# A nanobody against bacterial peptide deformylase

The surface this nanobody covers on bacterial peptide deformylase takes in loops near the target's N-terminus, neighbouring strands, a short glycine-cysteine-leucine loop and two helical stretches, one at the C-terminus. It mixes nonpolar patches with charged side chains. All structures and outcomes described here are computed, and none has been measured in the laboratory.

Target sequence: MYLIHRPSERYPQAPEMDPTLMINPSFEPLSETQEKDWEGCLSIPGIRAKVPRYTQIKVSYTDTLGKLVEQTLDGFVARVFQHEYDHLDGLVYLDRVENNRDIISEQEFAKE

Starting nanobody: EVQLVESGGGLVQAGGSLRLSCVASGITIKHDYMAWYRQPPGNERDWVATIERKKIDYADSVKGRFTVSRDNAKNTLYLQMNSLEPEDTATYYCWDYMYHIWGQGTLVTVSS

Predicted structure:
């Protein structure tokens, strides 16, 4: 699984979203709190949808050097992790939509 | 045919200014988390700045000299670079965090 994140010691304010290969990734939610927000995917052109995701998760994976990495992700980074993690199970973001009203075209998204 | 296209790079004297553009097509970027990265010759890509909806974060090395903005009517992300230094020489890329796409990059060369 590829997710763009990692800590940058040279830029401690930098987002933890550098390209990273994750081997055997897993996560667990740190709370039951979920938020809906817009997602899209190149494999599903022309639409966007609001998708509920956990706002805080603990992730673990093995890096390319064989080291175990554990960290807390929140907010948008947590959303992107859960989005990409679902692909490992053959799921896409549309599988997580709660209501058809949460799906719009890219054209309607531009008006939002 | 989703793509990001950077432009505005060139040769500039130290102390000068440039404004880079990243024009998006096939997607609407106004709600997306986006970033500027740069790749100095022979080095890895380094984070420059990230814009979310209302918050903009900068790498320490560019704070106060670089400004990110977004023009939603033109579907364009900008990087205003002032007080350029030779160390700013790099190929500059824009990035969309949701779609995991890079532009082709635009070269900035700052001469002494």
């Amino acid at each position: 699984m590829y997710l763009i994140h990692r800590p940058s010691e040279r830029y401690p304010q930098a987002p933890e979203m550098d390209p990273t290969l994750m081997i055997n990734p897993s996560f667990e939610p740190l709370s039951e709190t979920q938020e809906k927000d817009w997602e899209g995917c190149l494999s599903i052109p022309g639409i966007r949808a609001k998708v509920p995701r956990y706002t805080q998760i603990k992730v673990s994976y093995t890096d390319t050097l064989g080291k175990l990495v554990e960290q807390t992700l929140d907010g948008f980074v947590a959303r992107v992790f859960q989005h990409e993690y679902d692909h490992l199970d053959g799921l896409v973001y549309l599988d997580r939509v709660e209501n058809n009203r949460d799906i719009i075209s890219e054209q309607e998204f531009a008006k939002e | 045919e989703v793509q990001l296209v950077e432009s505005g790079g060139g040769l500039v004297q130290a102390g000068g200014s440039l404004r880079l553009s990243c024009v998006a097509s096939g997607i609407t970027i106004k709600h997306d988390y986006m970033a500027w990265y740069r790749q100095p010759p022979g080095n890895e890509r380094d984070w420059v700045a990230t814009i979310e909806r209302k918050k903009i974060d900068y790498a320490d090395s560019v704070k106060g000299r670089f400004t990110v903005s977004r023009d939603n009517a033109k579907n364009t992300l900008y990087l205003q670079m002032n007080s350029l230094e030779p160390e700013d020489t790099a190929t500059y890329y824009c990035w969309d965090y949701m779609y995991h796409i890079w532009g082709q990059g635009t070269l900035v060369t700052v001469s002494s």

Residues are numbered sequentially along each chain, not by an antibody scheme. Every substitution is in the binder, and each design is compared with the parent sequence, the best one so far.

## Contacts around target Asp37, Leu42 and Phe76

The first design puts valine in place of Thr50 and tryptophan in place of Arg53, both in CDR2. It underperforms badly in silico and yields no reliable complex. In the parent, Thr50 rests on target Pro15, and Arg53 forms a salt bridge with target Asp37. Valine is close to threonine in shape, so losing the charge pair is the likelier cause, although the two substitutions are not separated.

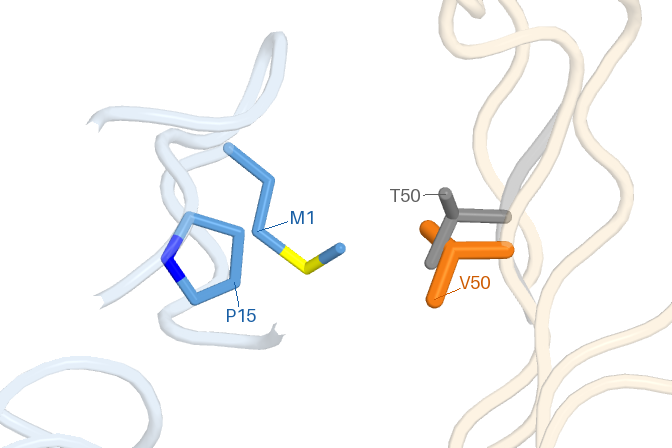
Valine in place of Thr50 near target Met1 and Pro15, with the old side chain gray, the new one orange and target residues blue. Only one of the repeated predictions is pictured each time, with dashes for its possible hydrogen bonds; only those that persist from model to model count as bonds in the text.

With phenylalanine in place of Tyr99 in CDR3, the prediction is about level with the parent, which is retained. The ring still lies against target Gly40, Cys41, Leu42 and Arg48, but without a hydroxyl it cannot hydrogen-bond to Arg48. The pose shifts, binder His100 reaches target His5, and binder Trp95 leaves target Ile4. The hydrogen bond appears dispensable.

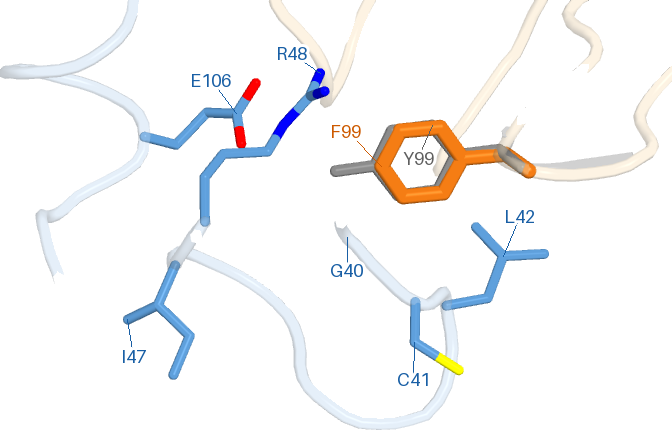
Phenylalanine in place of Tyr99, with target Gly40, Cys41, Leu42 and Arg48.

Glutamine in place of Tyr33 in CDR1, together with glutamate in place of Ala59 in CDR2, comes out behind. Position 59 has no lasting target contact in either form. Glutamine still touches target Phe76, but binder His31 no longer rests against target Glu112. A flexible amide may be a poorer partner for Phe76 than a ring is.

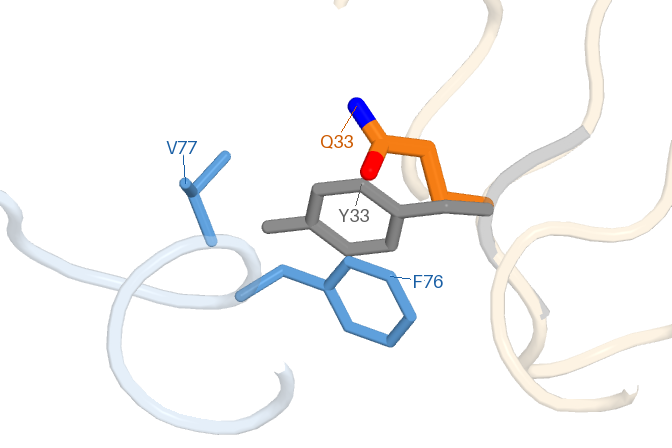
Glutamine in place of Tyr33 near target Phe76 and Val77, with the old binder laid onto the new pose.

Lysine in place of Arg53 and leucine in place of Trp95 are together predicted to be tolerated, with no advantage to carry forward. Lysine keeps the salt bridge to target Asp37, suggesting that either positive side chain can serve. In CDR3, leucine meets target His5 where tryptophan met Ile4, and binder Tyr97 also reaches His5. Binder Lys30 loses its hydrogen bond to the backbone of target Ala110.

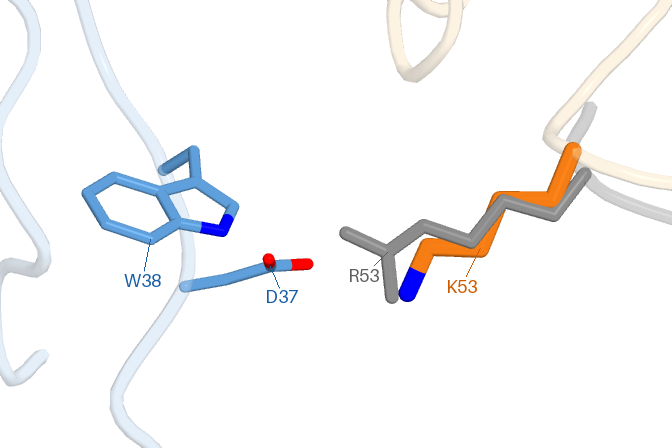
Lysine in place of Arg53, with target Asp37 and Trp38.

The next design has serine in place of Gly26 and aspartate in place of Tyr33. It falls far behind, with no dependable placement on the target. The parent's Gly26 only grazes target Glu106, while its Tyr33 lies against target Phe76. A short, charged side chain is probably ill suited to that aromatic surface, though replacing the glycine could also disturb CDR1.

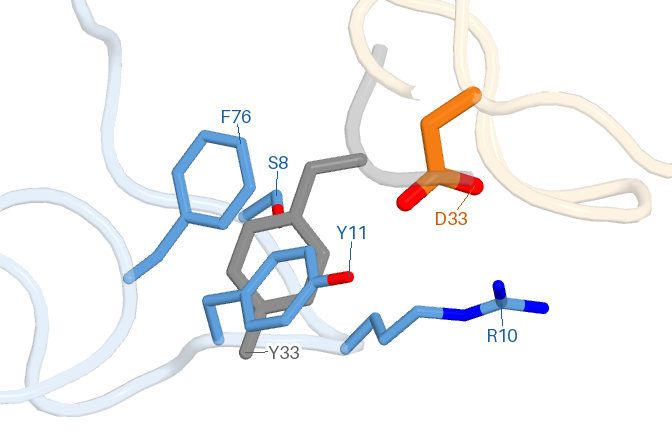
Aspartate in place of Tyr33, with target Ser8, Arg10, Tyr11 and Phe76.

## Target Arg48 and its neighbours

Tryptophan in place of Asp32 in CDR1 is predicted to be damaging. Aspartate forms a salt bridge with Arg48, on a target strand, whereas tryptophan simply lies against that arginine and target Glu39. Binder Met98 gains target His83 but leaves Gly40, and binder His31 slips off target Glu112. Added bulk seems a poor exchange for the charge pair.

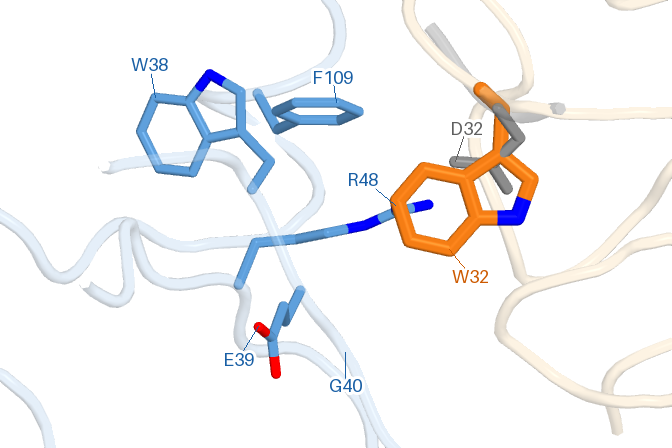
Tryptophan in place of Asp32, with target Trp38, Glu39, Gly40, Arg48 and Phe109.

Aspartate in place of Thr28, also in CDR1, underperforms, and its binding mode is uncertain. Threonine makes backbone hydrogen bonds with target Arg48 and Glu106 and sits against Phe109 and Ala110 of the C-terminal helix. Aspartate plausibly fails to suit the site because it brings negative charge close to Glu106 and offers little nonpolar surface.

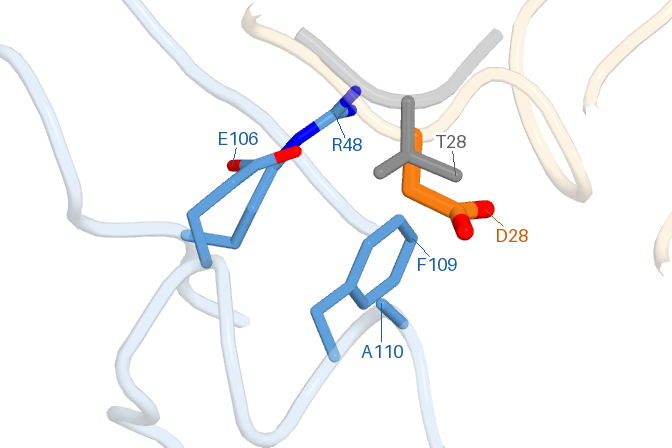
Aspartate in place of Thr28, with target Arg48, Glu106, Phe109 and Ala110.

Histidine in place of Tyr33, combined with methionine in place of Tyr99, outperforms the parent in silico and becomes the new parent sequence. Histidine keeps a flat ring against target Phe76. Methionine covers target Gly40, Cys41 and Leu42, giving up the tyrosine's contacts with Arg48. Nearby, binder Met98 gains target Arg79 and His83, and binder Ile101 gains target Leu42. A flexible side chain may let CDR3 settle more closely, but neither substitution can be credited alone.

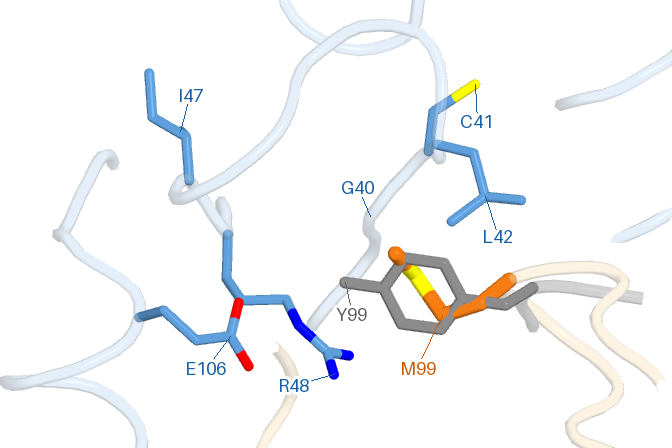
Methionine in place of Tyr99, with target Gly40, Cys41, Leu42 and Arg48.

A design with lysine in place of Asp32 and leucine in place of Asp57 is predicted to be severely damaging, and no credible complex emerges. Asp57, in CDR2, has no steady contact to lose. Lysine, however, would face target Arg48 with a like charge where the parent has a salt bridge, making it the more probable cause.

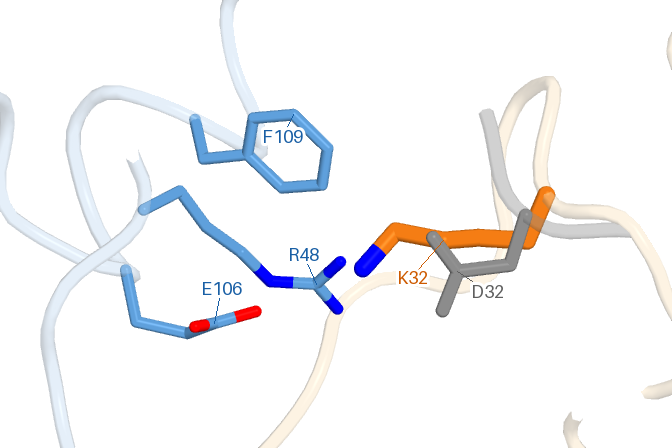
Lysine in place of Asp32 near target Arg48, Glu106 and Phe109, with the variant laid onto the earlier design's pose.

Glycine in place of Asp32, paired with phenylalanine in place of Tyr97 in CDR3, comes out behind in the prediction. Phenylalanine keeps target Met17 and Phe76 and adds Pro7, but glycine makes no lasting contact. The salt bridge is gone, as are the backbone hydrogen bond from binder Thr28 to target Arg48 and the hydrogen bond from framework Tyr37 to target Asp18. Asp32 may therefore help position its neighbours as well.

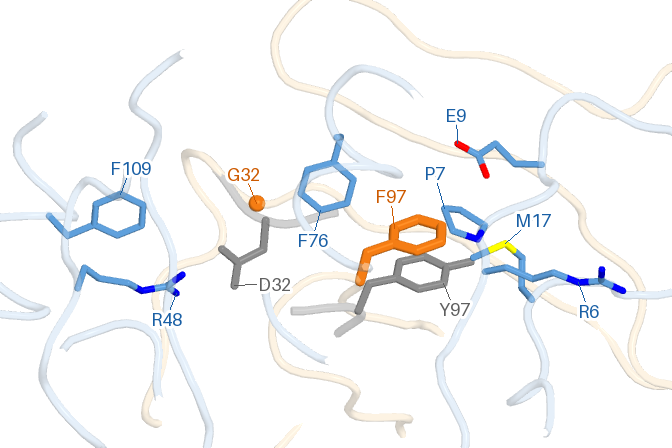
Phenylalanine in place of Tyr97 and glycine in place of Asp32, with target Pro7, Met17, Arg48 and Phe76.

## The region of target Phe76, Val80 and Glu84

Tyrosine in place of both Met99 and His100 underperforms the parent. Tyr99 restores the hydrogen bond to target Arg48. Tyr100 trades histidine's hydrogen bond with target Glu84 for contacts with Leu3, Ile4 and Val80, including a hydrogen bond to the Ile4 backbone. Binder Tyr97 moves from target Met17 to His5, and binder His31 and Tyr37 lose their hydrogen bonds to target Glu112 and Asp18, respectively. The larger rings may make their contacts at the expense of the wider fit.

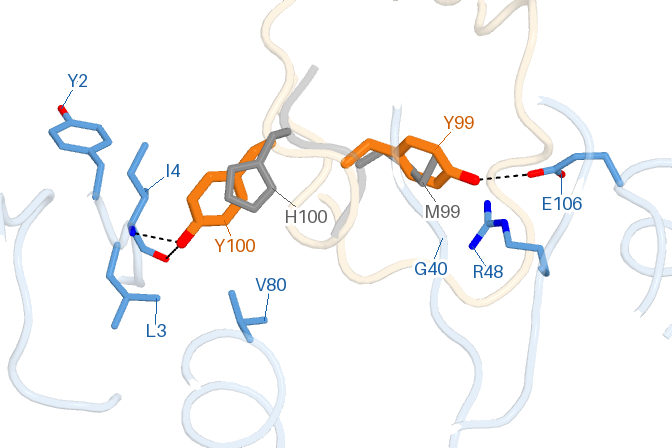
Tyrosine in place of Met99 and His100, with target Leu3, Ile4, Gly40, Arg48 and Val80.

Isoleucine in place of His33 comes out far behind. It still touches target Phe76, but the nanobody changes pose. Binder Lys55, Tyr97 and Trp102 pick up target Glu9, His5 and Ile4, respectively, while binder Tyr37, Tyr97 and Met98 lose target Asp18, Met17 and Glu39. Since this is a single substitution, it suggests that hydrophobicity is not enough here and that a branched side chain fits less well than a flat ring.

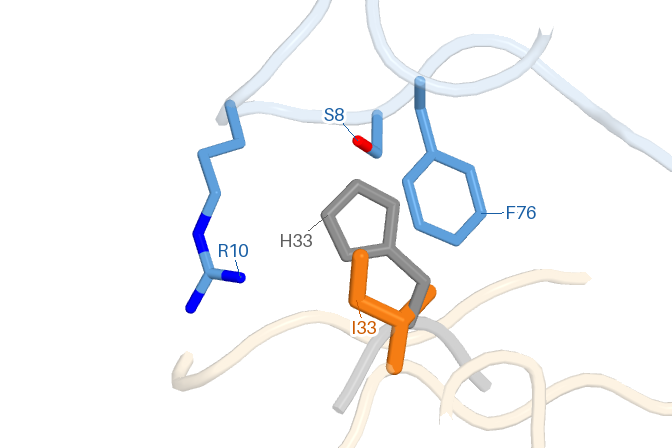
Isoleucine in place of His33, with target Ser8, Arg10 and Phe76.

Glutamate in place of His100 is predicted to be advantageous and is carried into the parent sequence. Histidine touches target Glu84 and hydrogen-bonds to it, whereas glutamate puts a like charge nearby, which would ordinarily be unfavourable. The contacts do not explain the gain.

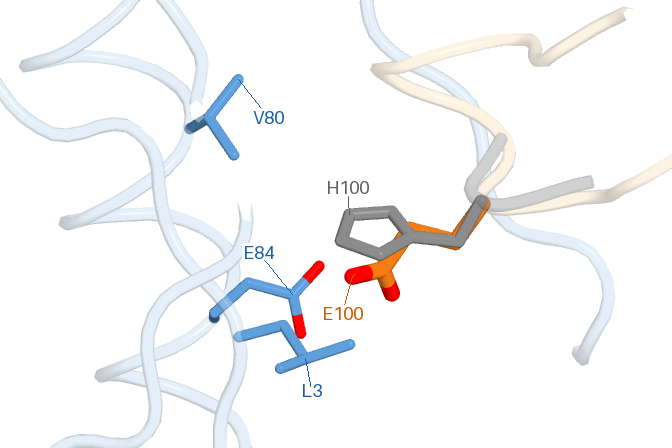
Glutamate in place of His100, with target Leu3, Val80 and Glu84.

## The target's C-terminal helix and Pro15 loop

With tyrosine in place of Thr28 and glycine in place of Lys30, the design comes out ahead and becomes the parent. Tyr28 preserves the backbone hydrogen bonds with target Arg48 and Glu106 and lies against Phe109 and Ala110. Gly30 gives up lysine's contacts with Ala110, while binder His31 gains a hydrogen bond to the backbone of target Phe109. The broad ring, the more flexible loop or both may improve the fit to the helix.

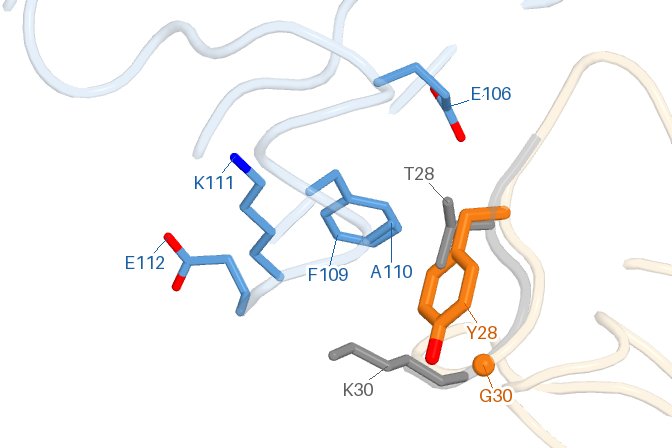
Tyrosine in place of Thr28 and glycine in place of Lys30, with target Glu106, Phe109, Ala110 and Glu112.

Valine in place of Ile27, along with proline in place of Asp32, underperforms by a wide margin and leaves the complex poorly defined. In the parent, Ile27 touches target Glu106 and Asp32 pairs with target Arg48. Valine is only a little shorter than isoleucine, but proline removes the charge and constrains the backbone, so it probably accounts for more of the loss.

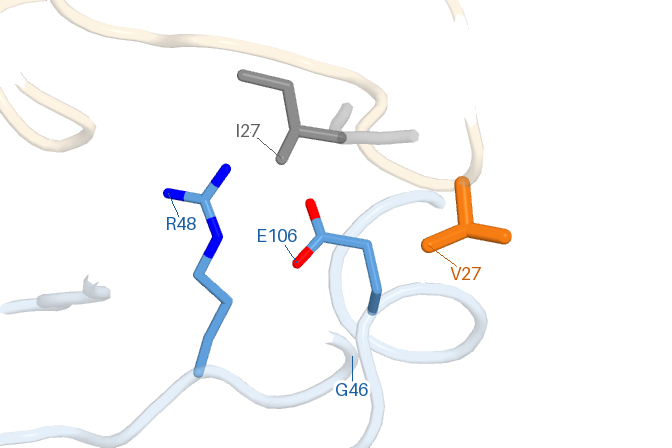
Valine in place of Ile27 near target Gly46, Arg48 and Glu106, with the variant laid onto the earlier design's pose.

Asparagine in place of Tyr28 and aspartate in place of Glu52 are jointly predicted to be damaging. Position 52, in CDR2, makes no steady contact either way. Asn28 keeps the backbone hydrogen bonds and touches target Ala110, but it misses Phe109, and binder His31 loses its hydrogen bond to that residue's backbone. This is consistent with a need for nonpolar surface at position 28.

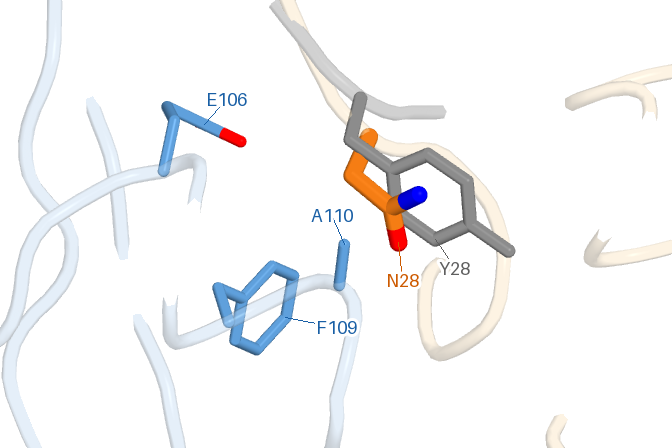
Asparagine in place of Tyr28, with target Glu106, Phe109 and Ala110.

Leucine in place of Thr50 with threonine in place of Tyr97 also comes out behind. Leucine still meets target Pro15, and threonine still meets target Met17 and Phe76. The smaller threonine may cover them less fully, but the unchanged partners leave the result unexplained.

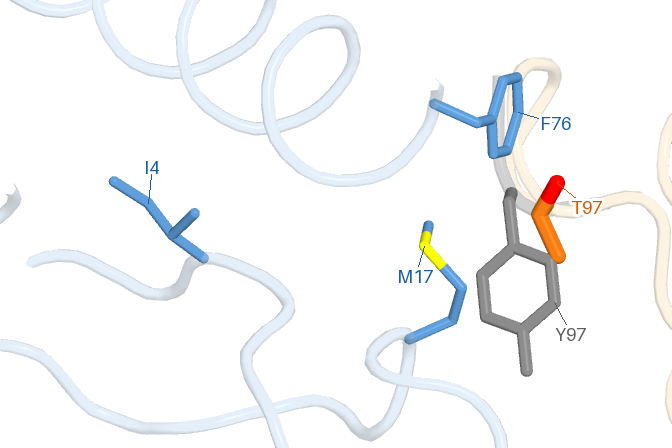
Threonine in place of Tyr97, with target Ile4, Met17 and Phe76.

## What the target wants from a binder

The best design carries Tyr28, Gly30, His33, Met99 and Glu100 as its changes. It far outperforms the starting nanobody in silico, and its interface is predicted with confidence.

Final nanobody: EVQLVESGGGLVQAGGSLRLSCVASGIYIGHDHMAWYRQPPGNERDWVATIERKKIDYADSVKGRFTVSRDNAKNTLYLQMNSLEPEDTATYYCWDYMMEIWGQGTLVTVSS

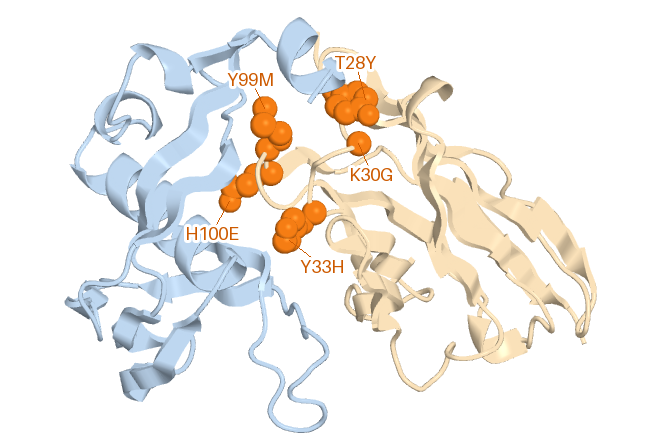
The final complex, with the target pale blue, the binder pale orange and the side chains that differ from the start as orange spheres.

In CDR1, the predictions favor aspartate at binder position 32, opposite target Arg48, as every design that replaces it falls behind. They favor a flat ring, histidine or tyrosine, at position 33 against target Phe76. Position 28 does best with a side chain that covers target Phe109 and Ala110, as tyrosine does in the company of Gly30, while binder His31 holds the backbone at the target's C-terminus.

In CDR2, they favor a positive residue at position 53 for target Asp37. In CDR3, the favored arrangement has Tyr97 against target Met17 and Phe76, Met98 between target Glu39 and Phe76, and methionine at 99 over the target's Gly40 to Leu42 loop, where a hydrogen bond to Arg48 appears optional. Glutamate is preferred at 100, for reasons that remain unclear.

The predictions weigh against isoleucine at 33, aspartate at 28 and tryptophan at 32. Less directly, since the evidence comes from paired substitutions, they also discourage glutamine or aspartate at 33, asparagine at 28, lysine, glycine or proline at 32, and loss of the charge at 53.